Interviewer: The target is a Rap1a immunity protein domain-containing protein from Gammaproteobacteria.

Its sequence, possibly a single domain, is: MHKILFLLTIILLSQPVAIRAQESPQVLGYGVKGCDHYNHSYNGWQEGQGDHIAEYIHYRDWLTGLVTGLSLATGTDVLKGVDVKGAMRRIQLYCDEHPTDDFFTASMDLIRLLSNLK

The starting design, an 80-residue minibinder, is: NLRQLLISFIRYYKQKQVEKARANGGDPEEVARTIDEIISLLENGQDEAGRELMKKYVEKVKPNGLSNFLLDMFKKVIAQ

Here is the predicted structure of the unmutated complex.
């Protein structure tokens, strides 16, 4: 059976390979989509356009996942009590001025700004 | 720990900066080298030197929400 080979592989590969280059972390999902695409979705959602509503919800769900993970990791509410709909509007305002940035970058700007509030 | 979280965000920022340099006719290898130096300074505990180099790099390129977030996070790492 492969259990002995598997255990030996784990032991041999548990050598300090991690001392070498650590691969870049990836941002996955809707966070990598551009601000111009987000704003298109946001505007269509505001106007009640069905295909844009579904797209907007994907961005919203991605943001809530990010916020949940960061809040758990830091032990704080990174949105500082701002509701998700308000957060999405603030991201839309950032994306108006930065159409070539991605949604993740816009989310980080929001979190930074909120972390600096009293 | 907060330093390791900062390094992880900087590694993603490096990827995006290298991609931008390649797309815009810049020097992606120079960008990678500069940001790797920032990461190395953090790994060696030279947090203030790392912040100054990051600030210099960000001033040379177009700041954005991620770069501004990173500079603020540097302040938190230094202050801890």
């Amino acid at each position: 059976m492969h259990k002995i080979l598997f255990l030996l592989t784990i032991i041999l590969l548990s050598q300090p390979v991690a001392i070498r280059a650590q691969e870049s972390p990836q941002v996955l999902g809707y966070g990598v989509k551009g601000c111009d695409h987000y704003n298109h979705s946001y505007n269509g959602w505001q106007e009640g356009q069905g295909d844009h509503i579904a797209e907007y919800i994907h961005y919203r769900d991605w943001l809530t996942g990010l916020v949940t993970g960061l809040s758990l990791a830091t032990g704080t509410d990174v949105l500082k009590g701002v509701d998700v709909k308000g957060a999405m509007r603030r991201i839309q305002l950032y994306c108006d001025e930065h159409p070539t940035d991605d949604f993740f970058t816009a989310s980080m700007d929001l979190i930074r700004l909120l972390s600096n509030l009293k | 720990n907060l330093r390791q979280l900062l390094i992880s965000f900087i590694r993603y920022y490096k990827q995006k900066q290298v991609e931008k340099a390649r797309a815009n006719g810049g020097d992606p290898e120079e960008v990678a080298r500069t940001i790797d130096e920032i990461i190395s300074l953090l790994e060696n505990g030279q947090d203030e030197a790392g912040r100054e180099l990051m600030k210099k790099y960000v001033e040379k390129v177009k700041p954005n929400g991620l770069s501004n977030f990173l500079l603020d996070m540097f302040k938190k790492v230094i202050a801890q």

Where do they meet?

Designer: The site includes the target's helical residues Tyr94, Phe104, Thr105, Met108 and Arg112, and its loop from Ser24 to Val27. The binder faces it with helices 1 and 4. All structures and effects here come from a predictive model, not measurement, and real binding may differ.

Interviewer: Is Phe9→Tyr/Gly65→His in the binder beneficial, detrimental or neutral?

Designer: Strongly detrimental, in the prediction. In the starting design, our baseline, Phe9 on helix 1 rests against the target's Phe104 and Met108, while the backbone of Gly65 on helix 4 hydrogen-bonds to the target's Tyr94. The mutant cannot be placed reliably, and this pair doesn't separate the added hydroxyl from the added ring.

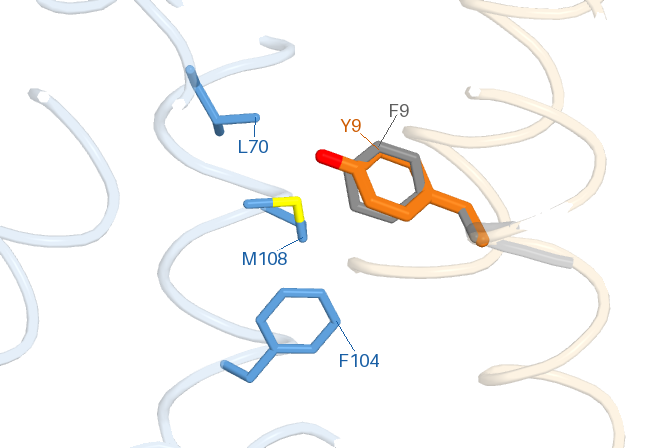
Phe9→Tyr is overlaid on the earlier pose, with the old side chain gray, the new one orange and the target's Leu70, Phe104 and Met108 blue. These views use one predicted model apiece and draw its polar contacts as dashes; some don't hold up in repeat predictions, and the text doesn't count them.

Interviewer: What's the effect of Arg11→Lys/Glu19→Ala?

Designer: Positive, as modelled, so both helix 1 mutations enter the baseline. Lys11 keeps arginine's charge and its contact with the target's Pro25. Position 19 loses a negative charge but has no lasting target contact either way. The binder's Gln15 gains a hydrogen bond to the target's Gln26, which may help, though neither mutation can take the credit alone.

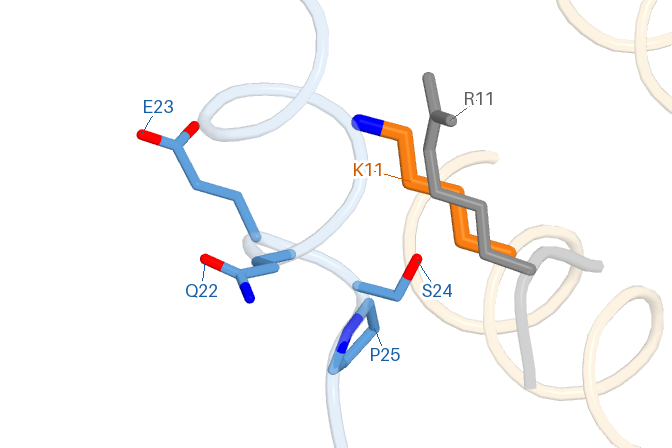
Arg11→Lys is shown with the target's Gln22, Glu23, Ser24 and Pro25.

Interviewer: What does Phe9→Leu do to the interaction?

Designer: It is predicted to loosen it. In the new baseline, Phe9 reaches the target's Leu70, Phe104 and Met108, whereas leucine only grazes Phe104. A smaller side chain apparently cannot span this hydrophobic patch. A hydrogen bond gained between the binder's Tyr12 and the target's Asp102 doesn't compensate.

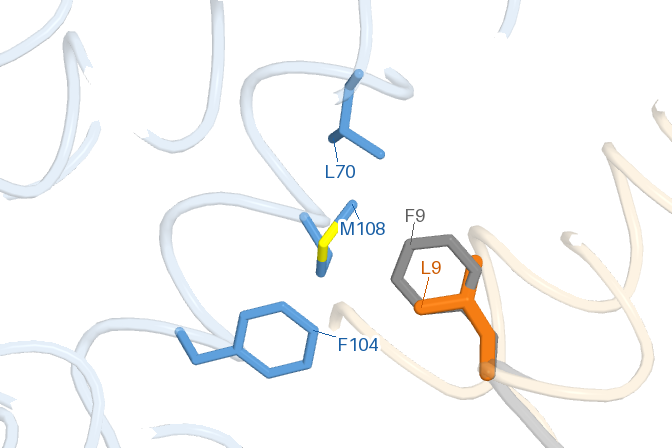
Phe9→Leu is shown with the target's Leu70, Phe104 and Met108.

Interviewer: How would you label Phe69→Tyr?

Designer: Detrimental, by the prediction. Phe69 on helix 4 lies against the target's Met108, Ile111 and Arg112, and tyrosine loses Ile111. Its hydroxyl probably suits this largely greasy surface poorly.

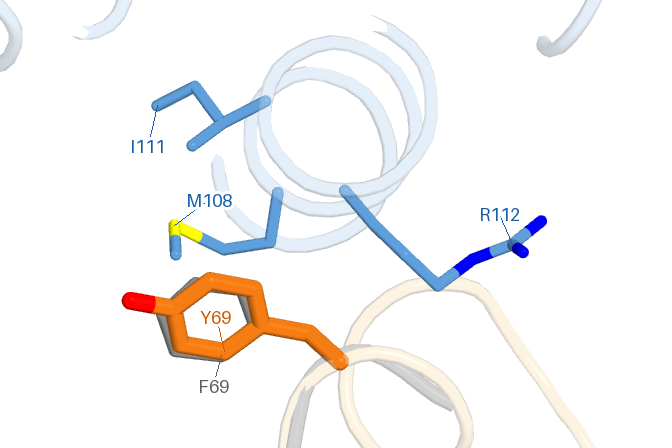
Phe69→Tyr appears beside the target's Met108, Ile111 and Arg112.

Interviewer: What's the effect of Leu5→Ile/Phe69→Asn on binding?

Designer: The expected effect is strongly negative. Asn69 hydrogen-bonds to the backbone of the target's Met108 and still contacts Met108 and Arg112, but not Ile111. Position 5 on helix 1 stays marginal, brushing the target's Ala73 now as well as Thr74. Trading a large ring for a small amide seems the likelier cause, though it isn't isolated.

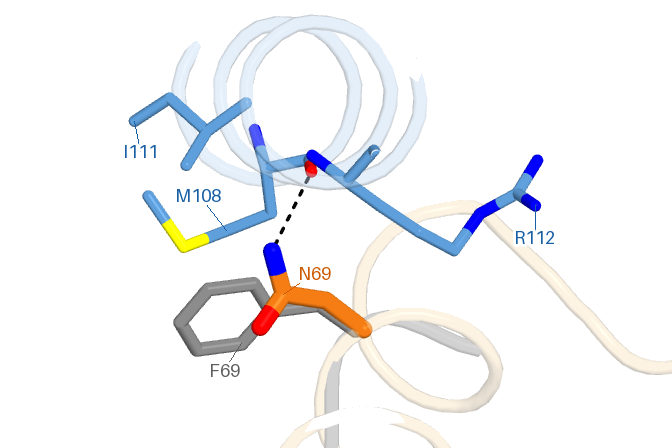
Phe69→Asn appears beside the target's Met108, Ile111 and Arg112.

Interviewer: What happens to the interaction with Leu66→Met/Phe69→His?

Designer: It loosens in the model. Leu66 on helix 4 touches the target's Phe104, Thr105 and Met108, and methionine gives up Thr105. His69 keeps phenylalanine's partners and hydrogen-bonds to the Met108 backbone, while the binder's Phe9 loses the target's Phe104. The more polar ring or the more flexible methionine could be responsible.

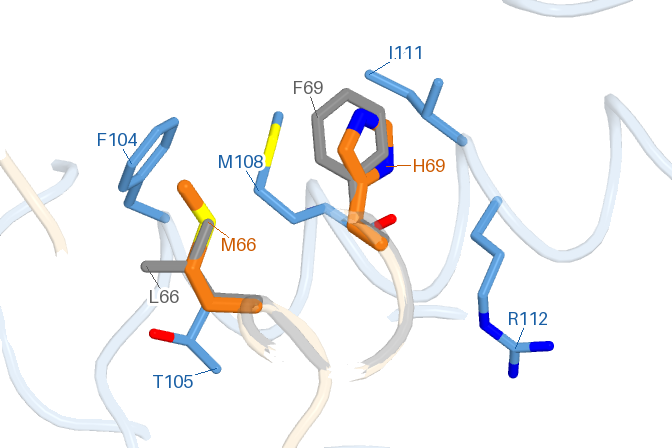
Leu66→Met/Phe69→His is shown with the target's Phe104, Thr105, Met108, Ile111 and Arg112.

Interviewer: Which label fits Gly65→Tyr?

Designer: Severely detrimental, as computed. Glycine offers its backbone to the target's Tyr94, and with tyrosine no dependable arrangement of the complex emerges. I infer that helix 4 approaches too closely here to admit a ring.

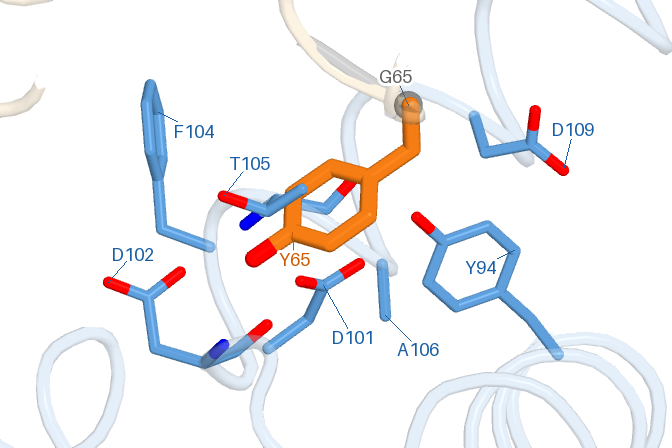
Gly65→Tyr is overlaid on the earlier pose, near target residues including Tyr94, Thr105 and Asp109.

Interviewer: Briefly, what's the effect of Phe9→Ala/Leu66→Ala?

Designer: Very negative, the model suggests. Both original side chains cover the target's Phe104 and Met108. Cutting them to methyl groups leaves the binder's placement uncertain, plausibly because so much hydrophobic surface disappears. Their separate shares are unknown.

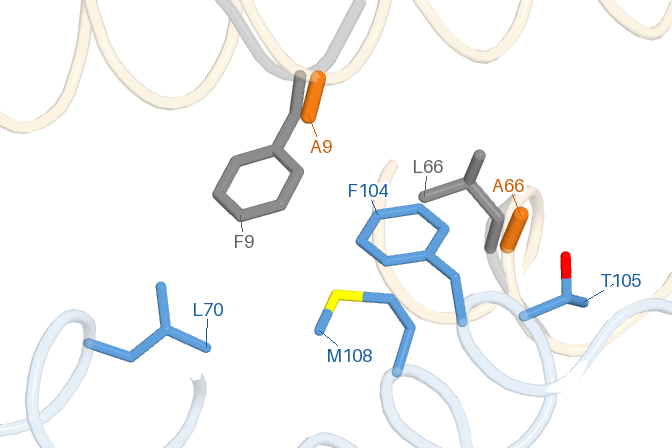
Phe9→Ala/Leu66→Ala is shown with the target's Leu70, Phe104, Thr105 and Met108.

Interviewer: What does Gly65→Lys do to the interaction?

Designer: It is expected to loosen it greatly. The arrangement that brings glycine's backbone to the target's Tyr94 gives way to no convincing alternative. A flexible, charged side chain seems to fit no more readily than a ring.

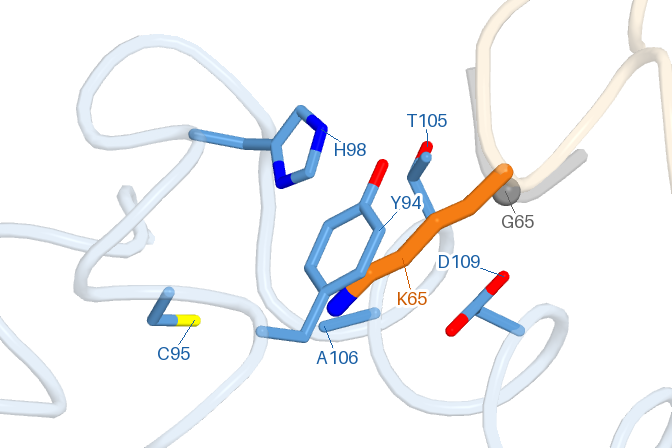
Gly65→Lys is overlaid on the earlier pose, near target residues including Tyr94, His98 and Asp109.

Interviewer: How would you classify Gly65→Arg/Leu66→Ile?

Designer: Highly detrimental, in the prediction. Without a reliable complex, I can trace neither the backbone bond to the target's Tyr94 nor the packing around its Met108. Isoleucine branches closer to the backbone than leucine, which might matter, but the earlier glycine replacements suggest arginine could suffice.

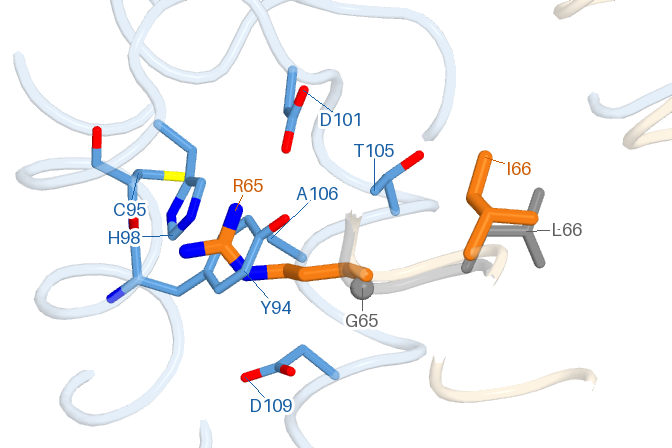
Gly65→Arg/Leu66→Ile is overlaid on the earlier pose, near target residues including Tyr94, His98 and Thr105.

Interviewer: How does Lys76→Ala affect binding?

Designer: Negatively, as modelled. Lys76 on helix 4 only skims the target's Ser115, and alanine makes no consistent contact. Elsewhere, the binder's Phe9 loses the target's Phe104, and its Tyr12 trades the target's Gln26 for a hydrogen bond to Asp102. The local contacts don't really explain the decline.

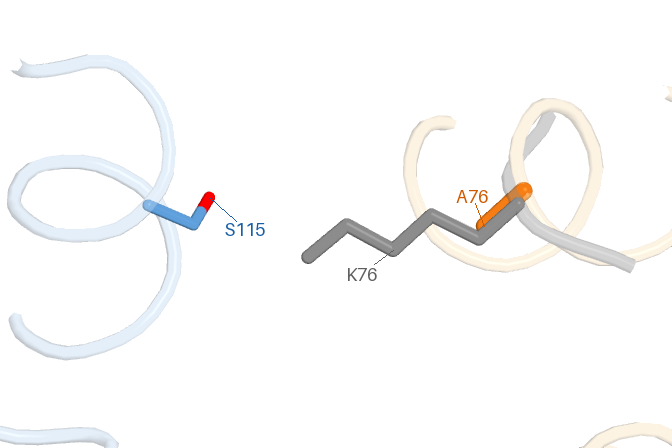
Lys76→Ala appears beside the target's Ser115.

Interviewer: How does the interaction respond to Gly65→Ser?

Designer: It loosens sharply in the prediction. Serine adds very little bulk, yet the binder no longer has a well-defined position. The backbone bond to the target's Tyr94 may require the absence of a side chain, or a backbone shape that glycine adopts most easily.

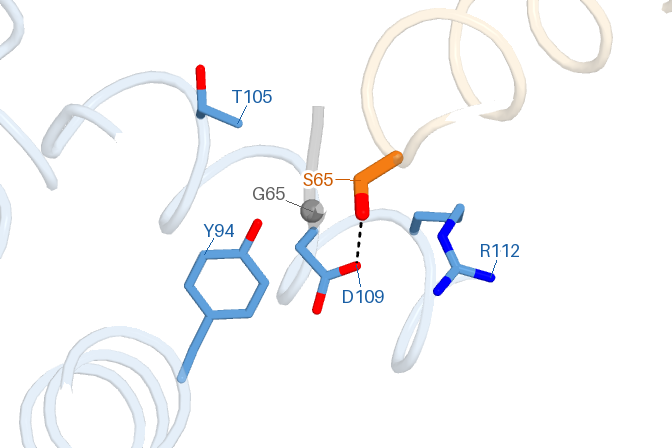
Gly65→Ser is shown with the target's Tyr94, Thr105, Asp109 and Arg112.

Interviewer: What label goes on Asn64→Asp/Gly65→Ser?

Designer: Strongly detrimental, as computed. Asn64, in the loop before helix 4, normally leans on the target's Thr105, next to glycine's bond to the target's Tyr94. This mutant has no trustworthy placement, but serine alone does that too, so we learn little about aspartate.

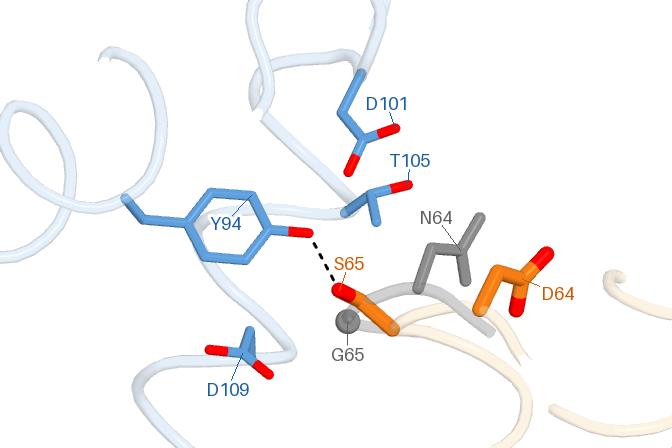
Asn64→Asp/Gly65→Ser is shown with the target's Tyr94, Asp101, Thr105 and Asp109.

Interviewer: What's the effect of Phe69→Met?

Designer: Neutral, by the prediction, and the baseline keeps phenylalanine. Methionine contacts the same target residues, Met108, Ile111 and Arg112. Among other shifts, the binder's Asp72 gains a salt bridge to that arginine, while its Phe9 loses the target's Leu70. Position 69 seems to need nonpolar bulk more than an aromatic ring.

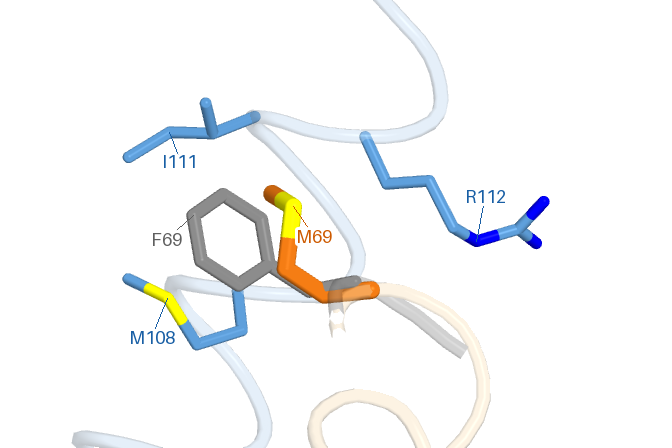
Phe69→Met appears beside the target's Met108, Ile111 and Arg112.

Interviewer: What does Asn64→Trp do to the interaction?

Designer: The model has it loosening drastically. Asparagine sits against the target's Thr105, whereas tryptophan leaves the docking unresolved. Its large indole may crowd the surface or distort the loop beside the binder's Gly65.

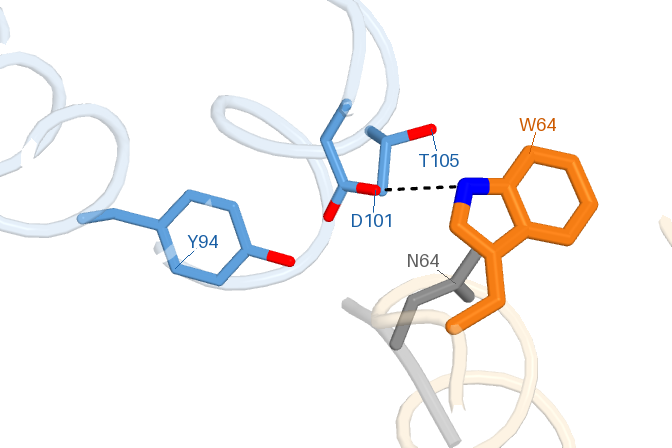
Asn64→Trp is shown with the target's Tyr94, Asp101 and Thr105.

Interviewer: Is Phe9→Leu/Gly65→Ser beneficial, detrimental or neutral?

Designer: Very detrimental, as predicted. It alters both the ring covering the target's hydrophobic patch and the glycine bonded to the target's Tyr94, and no credible complex results. Each mutation is unfavorable alone, and serine could account for a drop this large.

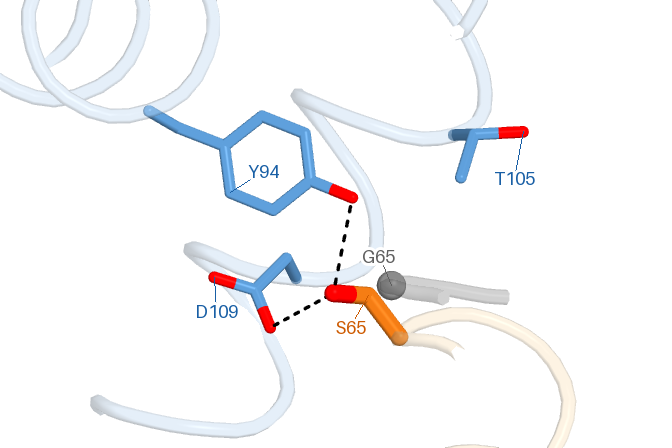
Gly65→Ser appears beside the target's Tyr94, Thr105 and Asp109.

Interviewer: What's the effect of Tyr12→Ile on binding?

Designer: Positive, in the prediction, and it joins the baseline. Tyr12 on helix 1 contacts the target's Gln26, Val27 and Phe104; isoleucine keeps Val27 and Phe104 and exchanges Gln26 for Pro25. The binder's Gln15 gains a hydrogen bond to the backbone of that proline, and its Lys16 now rests on the target's Phe104. A compact hydrophobic side chain may let its neighbors settle against the target.

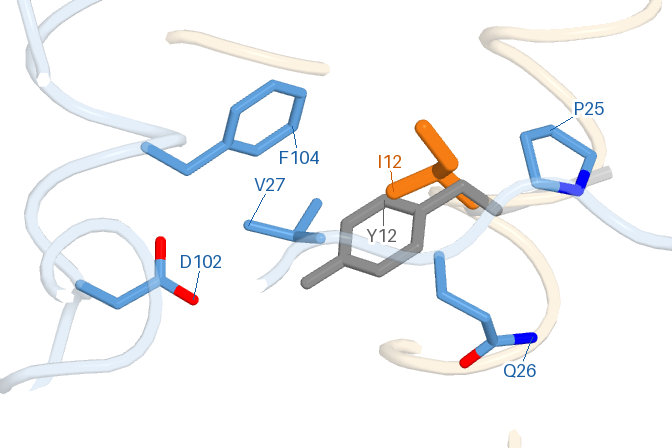
Tyr12→Ile is shown with the target's Pro25, Gln26, Val27, Asp102 and Phe104.

Interviewer: What does Leu5→Thr/Phe69→Tyr do to the interaction?

Designer: It is predicted to loosen it. Threonine loses leucine's faint touch on the target's Thr74. Phe69 in this baseline contacts the target's Met108 and Arg112, as does tyrosine, so the contacts explain little. Tyrosine's earlier cost suggests it contributes, perhaps through polarity, since here there is no contact with the target's Ile111 to lose.

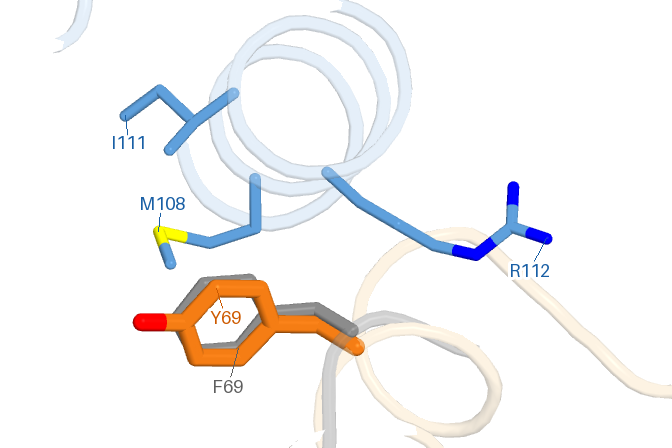
Phe69→Tyr is shown with the target's Met108, Ile111 and Arg112.

Interviewer: Which design comes out best overall?

Designer: The one carrying Arg11→Lys/Tyr12→Ile/Glu19→Ala. It is predicted to be far better than the start, with a confidently modelled interface.

Its sequence is: NLRQLLISFIKIYKQKQVAKARANGGDPEEVARTIDEIISLLENGQDEAGRELMKKYVEKVKPNGLSNFLLDMFKKVIAQ

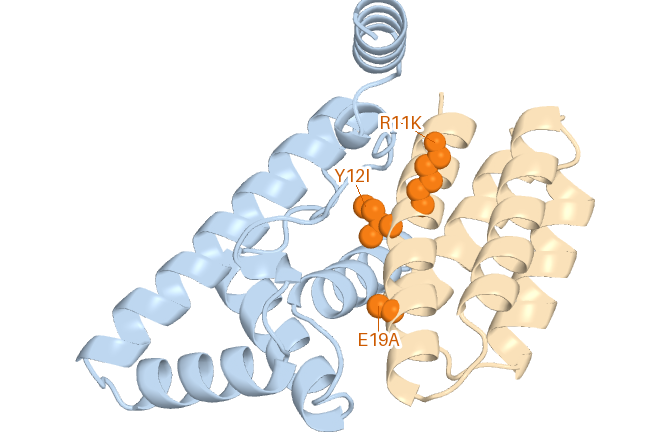
The final complex shows the target in pale blue and the binder in pale orange, with the binder's Lys11, Ile12 and Ala19 side chains as orange spheres.

Interviewer: So what does this target want from a binder?

Designer: The predictions favor hydrophobic cover for the target's Phe104 and Met108, supplied by the binder's Phe9, Leu66 and Phe69. Position 9 prefers phenylalanine to leucine. Position 69 accepts methionine, but mutants with more polar residues there fare worse, even when they add a hydrogen bond.

Beside the target's Pro25 and Val27, the predictions favor isoleucine over tyrosine at binder position 12, with Lys11 and Gln15 also engaging that loop. Polar contacts complete the interface: the binder's Lys16 forms a salt bridge with the target's Asp102, and its Asp72 hydrogen-bonds to the target's Asn116.

Above all, they favor glycine at binder position 65, its backbone bonded to the target's Tyr94. They argue against even a small side chain there, against tryptophan's bulk at 64, and against trimming Lys76 to alanine, however peripheral it looks.